Interviewer: The target is a DUF370 domain-containing protein from Bacillaceae: MYLHIGEDTLVRTSEIIAILDKESTGFSDVLEEFLARRNQEIVNLSKKEYKSIVITKDQIYYSPLAAGTLKKRSQKLTVQEFPL

The starting binder is this nanobody: EVQLLESGGGEVQPGGSLRLSCAASGFTGIPLFSSWYRQAPGKQREWVSTIMYNGVTNYAESVKGRFTISRDNAKNTLYLQMSSLRAEDTAVYYCATLIVYLLGDEDGKVEAYWGQGTLVTVKP

Predicted structure:
Amino acid sequence: MYLHIGEDTLVRTSEIIAILDKESTGFSDVLEEFLARRNQEIVNLSKKEYKSIVITKDQIYYSPLAAGTLKKRSQKLTVQEFPL
Amino acid sequence: EVQLLESGGGEVQPGGSLRLSCAASGFTGIPLFSSWYRQAPGKQREWVSTIMYNGVTNYAESVKGRFTISRDNAKNTLYLQMSSLRAEDTAVYYCATLIVYLLGDEDGKVEAYWGQGTLVTVKP
């Protein structure tokens, strides 16, 4: 199952580790420093302000979609199991 | 309760080596980023190195090639192998871990935790 996280980017739902809300994550100094230092290693899918951070097995994304929206889509996808 | 306990600090001669450890306990989430920081007397705390959940490492330019960060997931322990130590490496070293909590408890919550620090002294 795949989740659309912005632009034409799809991520496999089974590879999603966390979906973080930018505004509700009054984060520690550690995370802010890390994100600043690794900005080139983060794929920014937002043309303006990002609303969420999507952390997958291999990659971190800035997404223009709100974390609540992505979590709802992810829950719907994971509830629908593989047919067999 | 989450706790981070650093150890392995001490006195060493220039050019010497030390291995710092940071043992983590009391968490139910996933360590997303684990880092070492240091603070010399009278200076601001500075970032040293980070290891990500996916194994990717990164280093401050001042320590690149001399320090190696690693993690033993079975022991929940973060390491910093320091080599070719110099007087300017003298500092209190802190570990910090950003933990993400997954579904069922506090879904998507992120918390940062800091150790108490361990002193490294490189003698002139």

Designer: All structures and effects of sequence changes here are computed predictions, not measurements.

Interviewer: Numbering each chain sequentially, take phenylalanine in place of Leu32, a CDR1 residue resting on the target's Ile55. Does it make a better binder?

Designer: No, a worse one is predicted, so the starting design remains the parent. The variant has no reliable pose, but the ring may be too bulky here.

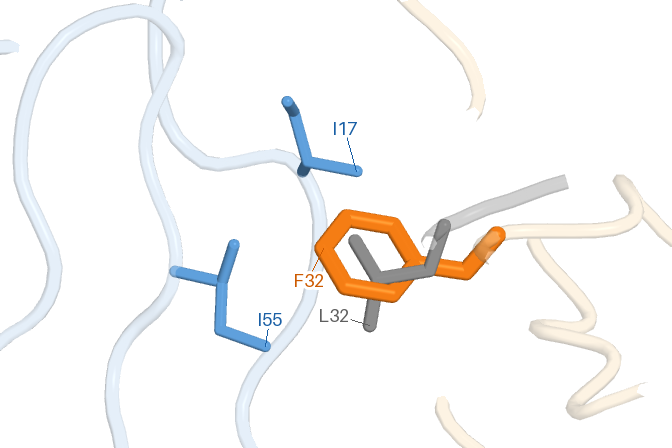
Phenylalanine (orange) in place of Leu32 (gray), with target Ile17 and Ile55 (blue). The close-ups each come from a single predicted structure, whose polar contacts are dashed; the text goes by what most predictions agree on, which may be fewer bonds.

Interviewer: In CDR2, Met52 lies against target Ile60, while Val56 has no steady contact. With asparagine in place of Met52 and isoleucine in place of Val56, what would you anticipate?

Designer: A decline in predicted binding. The placement is uncertain, and although asparagine seems a poor partner for hydrophobic Ile60, either change could be responsible.

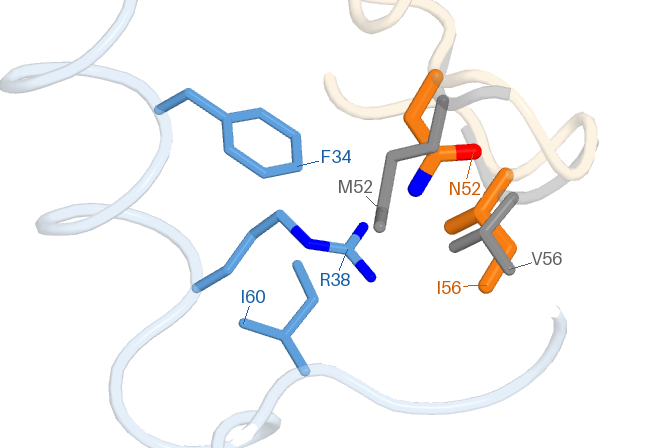
Asparagine and isoleucine in place of Met52 and Val56, with target Phe34, Arg38 and Ile60.

Interviewer: The binder's Tyr53 touches target Ile17, Ile55, Thr56 and Lys57, and hydrogen-bonds to Thr56's backbone. Its neighbor Asn54 grazes target Lys57 and Asp58. Is phenylalanine in place of Tyr53, with arginine in place of Asn54, likely to strengthen binding?

Designer: No, it probably weakens it. No dependable pose emerges. Phenylalanine lacks tyrosine's hydrogen-bonding hydroxyl, though the arginine could also contribute.

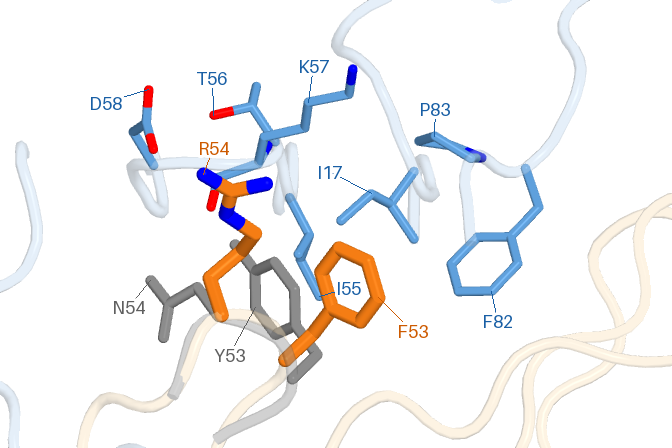
Phenylalanine and arginine in place of Tyr53 and Asn54, with target Thr56, Lys57 and Asp58.

Interviewer: From those same parent contacts, judge leucine in place of Met52, histidine in place of Tyr53 and phenylalanine in place of Asn54. Does binding drop?

Designer: Yes, it is predicted to. The new contacts are unclear, but reshaping three consecutive residues may spoil CDR2's fit.

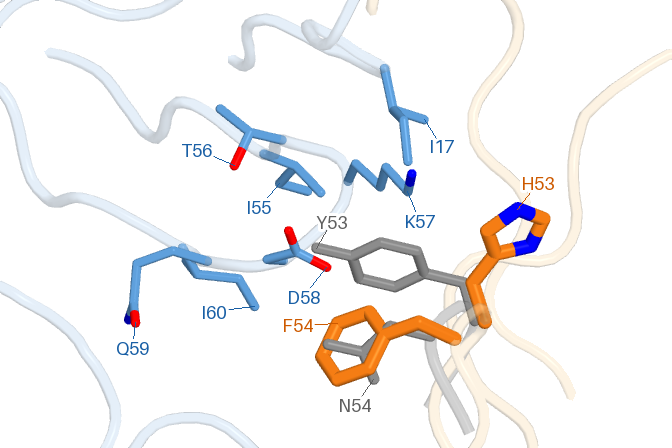
Histidine and phenylalanine in place of Tyr53 and Asn54, overlaid on the parent's pose, with target Thr56 and Asp58.

Interviewer: How does phenylalanine in place of Tyr53 alone, at that bond to target Thr56, compare with the parent?

Designer: It probably underperforms, and its pose is uncertain. Only the hydroxyl is removed, which suggests that the hydrogen bond matters.

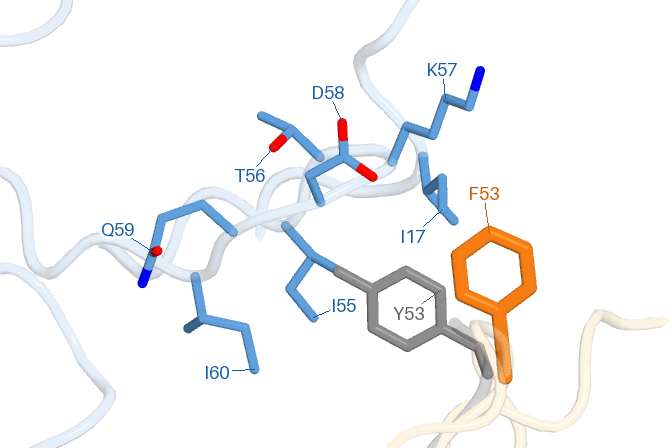
Phenylalanine in place of Tyr53, overlaid on the parent's pose, with target Ile55, Thr56 and Lys57.

Interviewer: Ala112 in CDR3 makes no consistent contact. Would leucine in place of Ala112 hurt binding?

Designer: No, it is expected to help, and this becomes the parent. Leucine reaches target Val30, plausibly covering hydrophobic surface that alanine cannot. Elsewhere, the backbone of binder Thr57 gains a hydrogen bond to target Arg38, and binder Asn58 gains one to target Arg37's backbone.

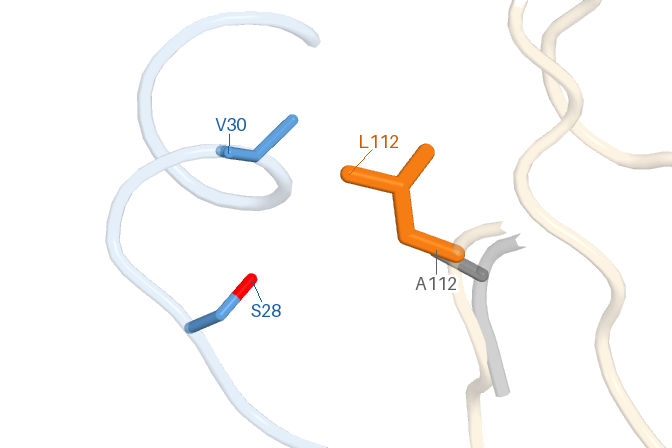
Leucine in place of Ala112, with target Ser28 and Val30.

Interviewer: Binder Thr57 now has that bond, and Val100 in CDR3 touches target Leu20. Do aspartate in place of Thr57 and leucine in place of Val100 make a better binder?

Designer: Yes, by prediction, and both carry forward. Each keeps its contact. Binder Thr50, Asn54 and Glu106 now pack against target Arg38, Asp58 and Ile16 respectively, while binder Tyr53 leaves target Ile17 and Lys57. Leucine may fill the hydrophobic site better, or aspartate may suit the nearby arginine; this trial cannot separate them.

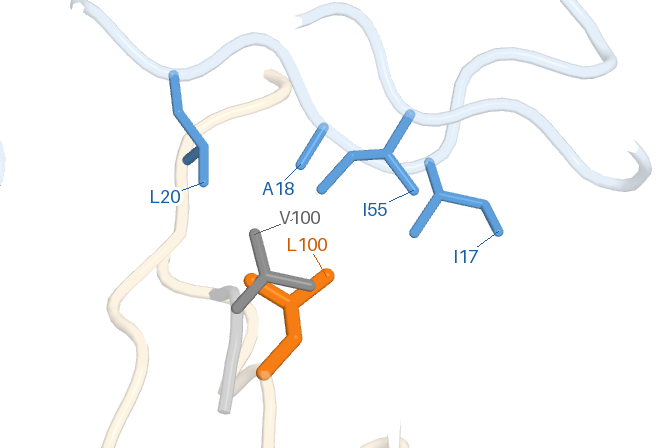
Leucine in place of Val100, with target Ala18, Leu20 and Ile55.

Interviewer: Binder Asn58 now sits against target Arg38. What would you anticipate from tyrosine in place of Asn58?

Designer: A decline in modelled binding. Tyrosine touches target Arg37 and Arg38, but binder Phe33 and Thr50 lose contact with Arg38. The ring may draw that arginine away from better partners.

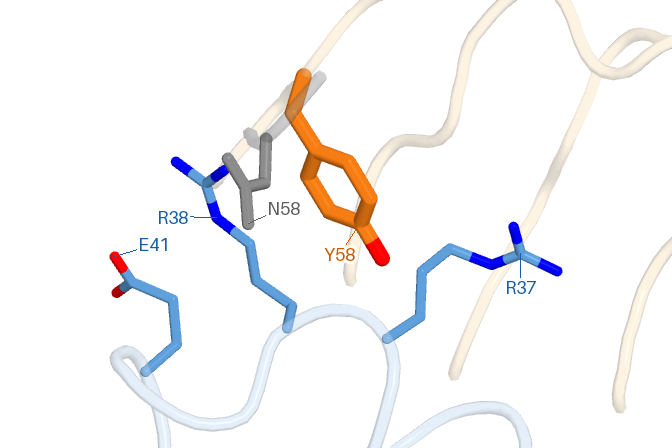
Tyrosine in place of Asn58, with target Arg37, Arg38 and Glu41.

Interviewer: In this parent, Tyr53 hydrogen-bonds to the target backbone at Thr56 and Gln59 and touches Ile60. Val110 in CDR3 meets target Phe27. Are alanine in place of Tyr53 and glycine in place of Val110 likely to strengthen binding?

Designer: No, they probably weaken it greatly. The variant cannot be placed reliably. Both changes strip away contacting side chains, and glycine may also loosen CDR3.

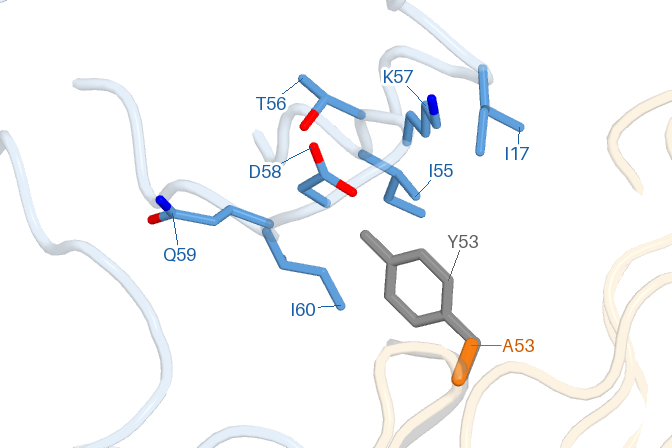
Alanine in place of Tyr53, overlaid on the parent's pose, with target Thr56, Gln59 and Ile60.

Interviewer: Phe33 in CDR1 nestles among target Phe34, Leu35, Arg38 and Ile60, while Leu102 in CDR3 brushes target Ile17 and Ala18. Judge tyrosine in place of Phe33, isoleucine in place of the hydrogen-bonding Tyr53, and histidine in place of Leu102. Does binding drop?

Designer: Yes, a steep drop is predicted. With no trustworthy pose, I can only suspect the lost Tyr53 bonds or the added polarity beside hydrophobic target residues.

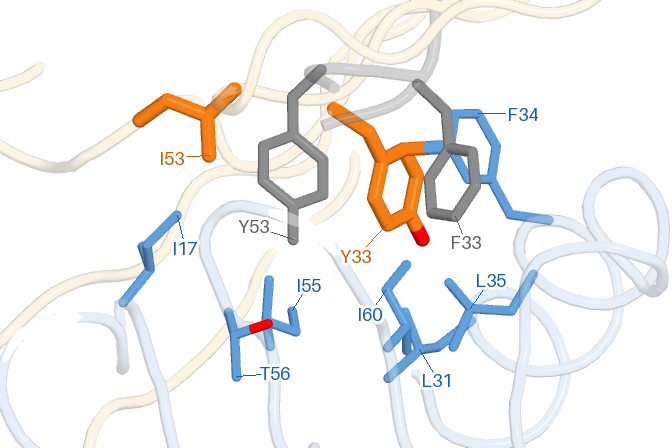
Tyrosine and isoleucine in place of Phe33 and Tyr53, with target Phe34, Leu35, Thr56 and Ile60.

Interviewer: Binder Thr50 shares target Arg38 with Phe33, and binder Asn54 touches target Asp58 and hydrogen-bonds to its backbone. Evaluate tyrosine in place of Phe33 with leucines in place of Thr50 and Asn54.

Designer: It probably falls far short of the parent, and its contacts are unresolved. Leucine cannot reproduce asparagine's side-chain hydrogen bond, but any of the three changes could contribute.

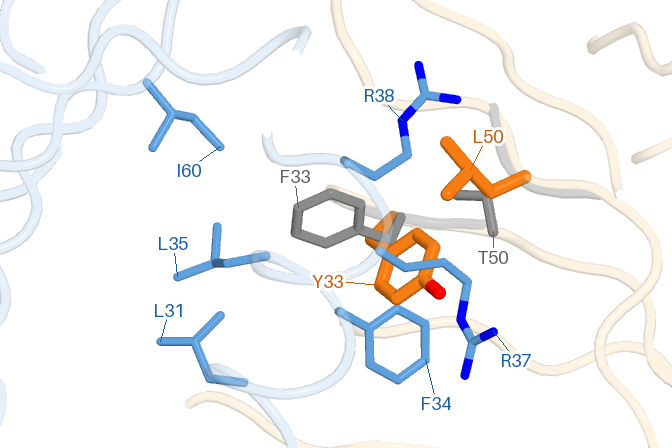
Tyrosine and leucine in place of Phe33 and Thr50, overlaid on the parent's pose, with target Phe34 and Arg38.

Interviewer: Would proline in place of Tyr53, the residue bonded to target Thr56 and Gln59, hurt on its own?

Designer: Yes, it's predicted to hurt badly, leaving no convincing pose. Proline offers neither an aromatic ring nor a hydroxyl, and may also distort CDR2.

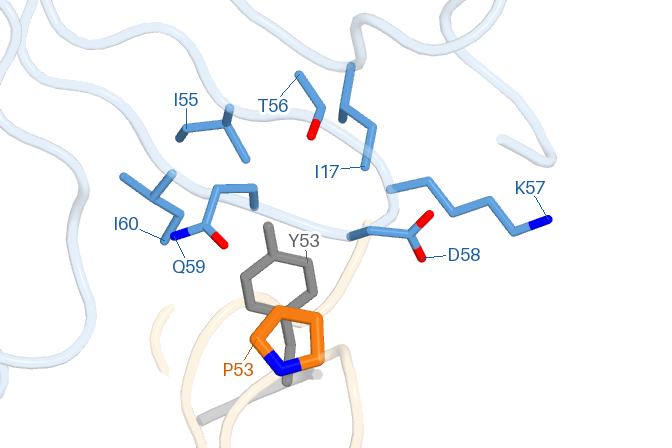
Proline in place of Tyr53, with target Thr56, Gln59 and Ile60.

Interviewer: Asp105 in CDR3 only skims target Lys71. Does tyrosine in place of Asp105 make a better binder?

Designer: No, the prediction is about the same, so the parent stays. Tyrosine meets target Gln75, while binder Asn54 and Val110 stop packing against target Asp58 and Phe27 respectively. The gain and losses may cancel.

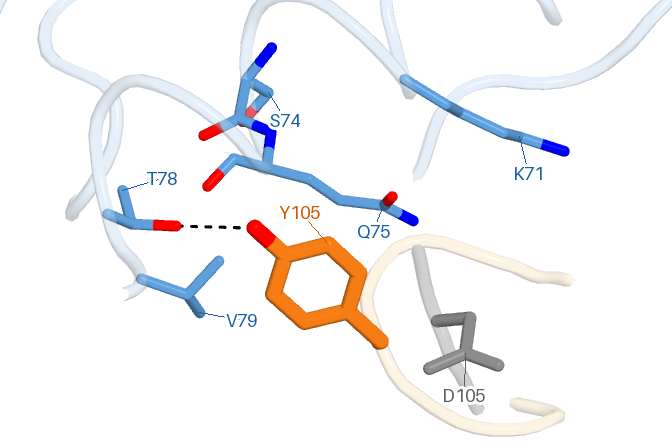
Tyrosine in place of Asp105, with target Lys71 and Gln75.

Interviewer: Binder Leu32 rests on target Ile55, and Leu98 in CDR3 on target Leu31 and Phe34. What would you anticipate from phenylalanine in place of Leu32 and tryptophan in place of Leu98?

Designer: A large decline in computed binding. The pose is uncertain, but larger rings could crowd this hydrophobic surface. Phenylalanine alone fares worse in the starting design, so tryptophan's share is unknown.

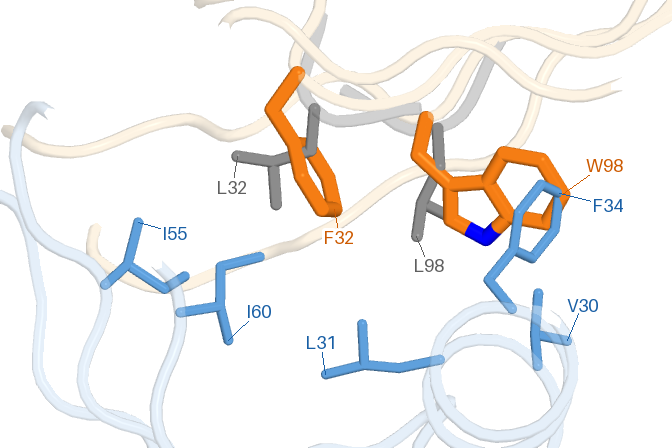
Phenylalanine and tryptophan in place of Leu32 and Leu98, overlaid on the parent's pose, with target Leu31, Phe34 and Ile55.

Interviewer: Binder Val56 touches target Glu41, and binder Asp57's backbone bonds to target Arg38. Glu106 in CDR3 touches target Ile16, hydrogen-bonds to Ser74 and pairs backbones with Ile19. Are glutamate in place of Val56, arginine in place of Asp57 and leucine in place of Glu106 likely to strengthen binding?

Designer: Yes, that is the prediction, and this becomes the parent. Leu106 loses the Ser74 bond but keeps the backbone pairing and lies against target Ile16 and Lys71. Glu56 only grazes target Gln40 and Glu41, and Arg57 has no stable contact.

Binder Leu32, Phe33 and Met52 gain target Ile60, Glu41 and Gln59 respectively, while binder Phe33, Leu98 and Val110 lose target Leu35, Leu31 and Phe27. Leucine may suit Ile16 and the lysine's hydrocarbon stem, but no change is isolated.

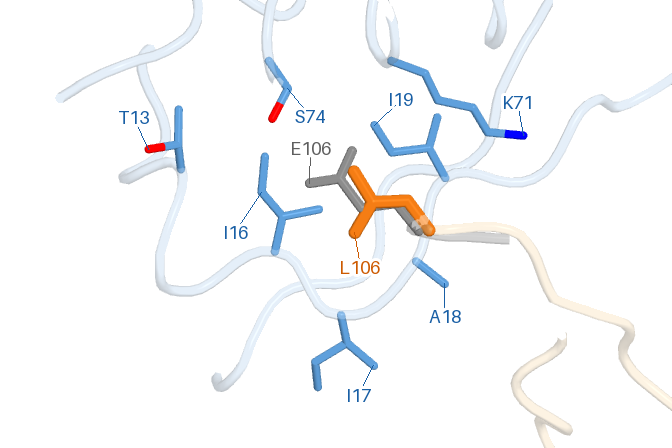
Leucine in place of Glu106, with target Ile16, Ile19, Lys71 and Ser74.

Interviewer: Binder Phe33 now contacts target Phe34, Arg38, Glu41, Ile42 and Ile60. Binder Thr50 touches and hydrogen-bonds to Arg38, and binder Leu100 covers target Ala18, Leu20 and Ile55. Judge tyrosine in place of Phe33, glutamate in place of Thr50 and phenylalanine in place of Leu100. Does binding drop?

Designer: Yes, predicted binding drops sharply, and the pose shifts. Tyr33 meets target Val30 and Phe34 and hydrogen-bonds to Arg37, which also forms a salt bridge with Glu50. Phe100 keeps Ala18 and Leu20 but loses Ile55. Binder Tyr37 trades target Phe34 for a bond to Glu33. The new polar contacts apparently cannot repay the disrupted packing.

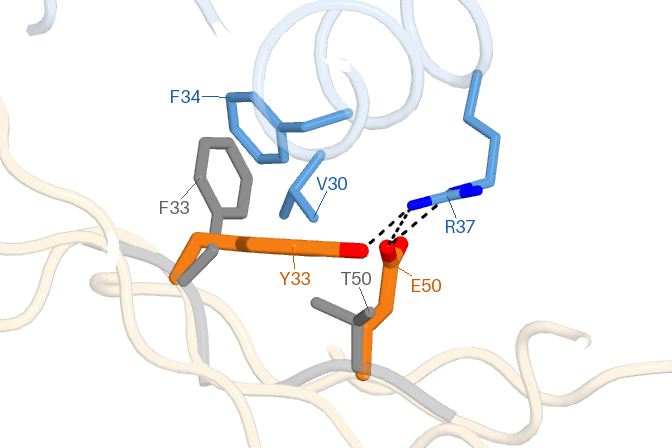
Tyrosine and glutamate in place of Phe33 and Thr50, with the parent overlaid on the new pose beside target Val30, Phe34 and Arg37.

Interviewer: Would tyrosine in place of Phe33 alone, in that same pocket around target Phe34 and Ile60, hurt binding?

Designer: Yes, it's predicted to hurt, so phenylalanine stays. Tyrosine keeps most partners, trading target Glu41 for Leu35. Binder Leu106 and Val110 gain packing with target Ile19 and Phe27. However, binder Thr50 loses its bond to target Arg38, and binder Leu32 and Met52 lose target Ile60 and Gln59. Accommodating the hydroxyl may unsettle these neighbors.

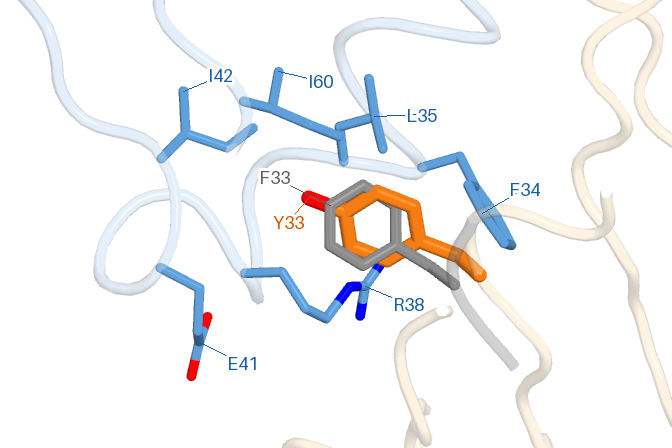
Tyrosine in place of Phe33, with target Phe34, Leu35, Arg38, Glu41, Ile42 and Ile60.

Interviewer: Which design ranks best overall?

Designer: The one carrying Glu56, Arg57, Leu100, Leu106 and Leu112. It is predicted to bind far better than the start, with a confidently modelled interface: EVQLLESGGGEVQPGGSLRLSCAASGFTGIPLFSSWYRQAPGKQREWVSTIMYNGERNYAESVKGRFTISRDNAKNTLYLQMSSLRAEDTAVYYCATLILYLLGDLDGKVELYWGQGTLVTVKP

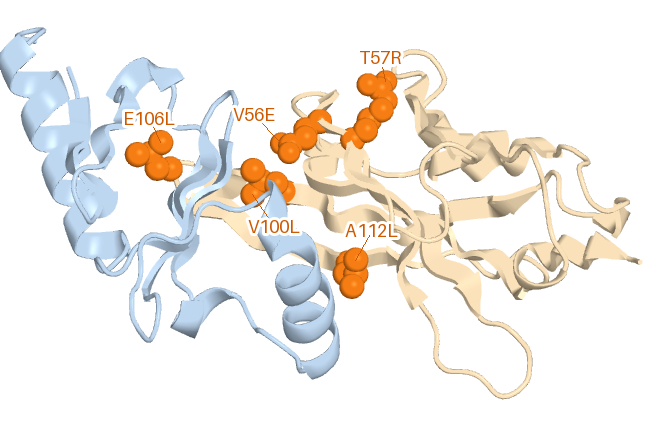
The final complex, with the target pale blue, the binder pale orange and side chains differing from the start as orange spheres.

Interviewer: What does this target want from a binder?

Designer: The predictions favor closely fitted hydrophobic side chains supported by hydrogen bonds. The clearest preferences are binder Phe33, among target Phe34, Arg38, Ile42 and Ile60, and binder Tyr53, bonded to the target backbone at Thr56 and Gln59. The same hydroxyl is unwelcome at 33 and valuable at 53.

Leucines supply much of the remaining packing: 32 on target Ile55 and Ile60, 98 and 112 on Phe34, 100 on Ala18, Leu20 and Ile55, and 106 on Ile16 and Lys71. Only 32 and 112 have support from single changes. The best model also keeps binder Met52 against target Ile60, and small polar binder residues for hydrogen bonds: Ser35 and Thr50 to target Arg38, Asn54 to target Asp58's backbone, and Asn58 to target Glu41.

The predictions disfavor replacing Tyr53, or introducing phenylalanine at 32 or tyrosine at 33 or 58. Larger rings at 98 and 100 and replacements at 50, 52 and 54 also look risky, though that evidence comes only from combined changes.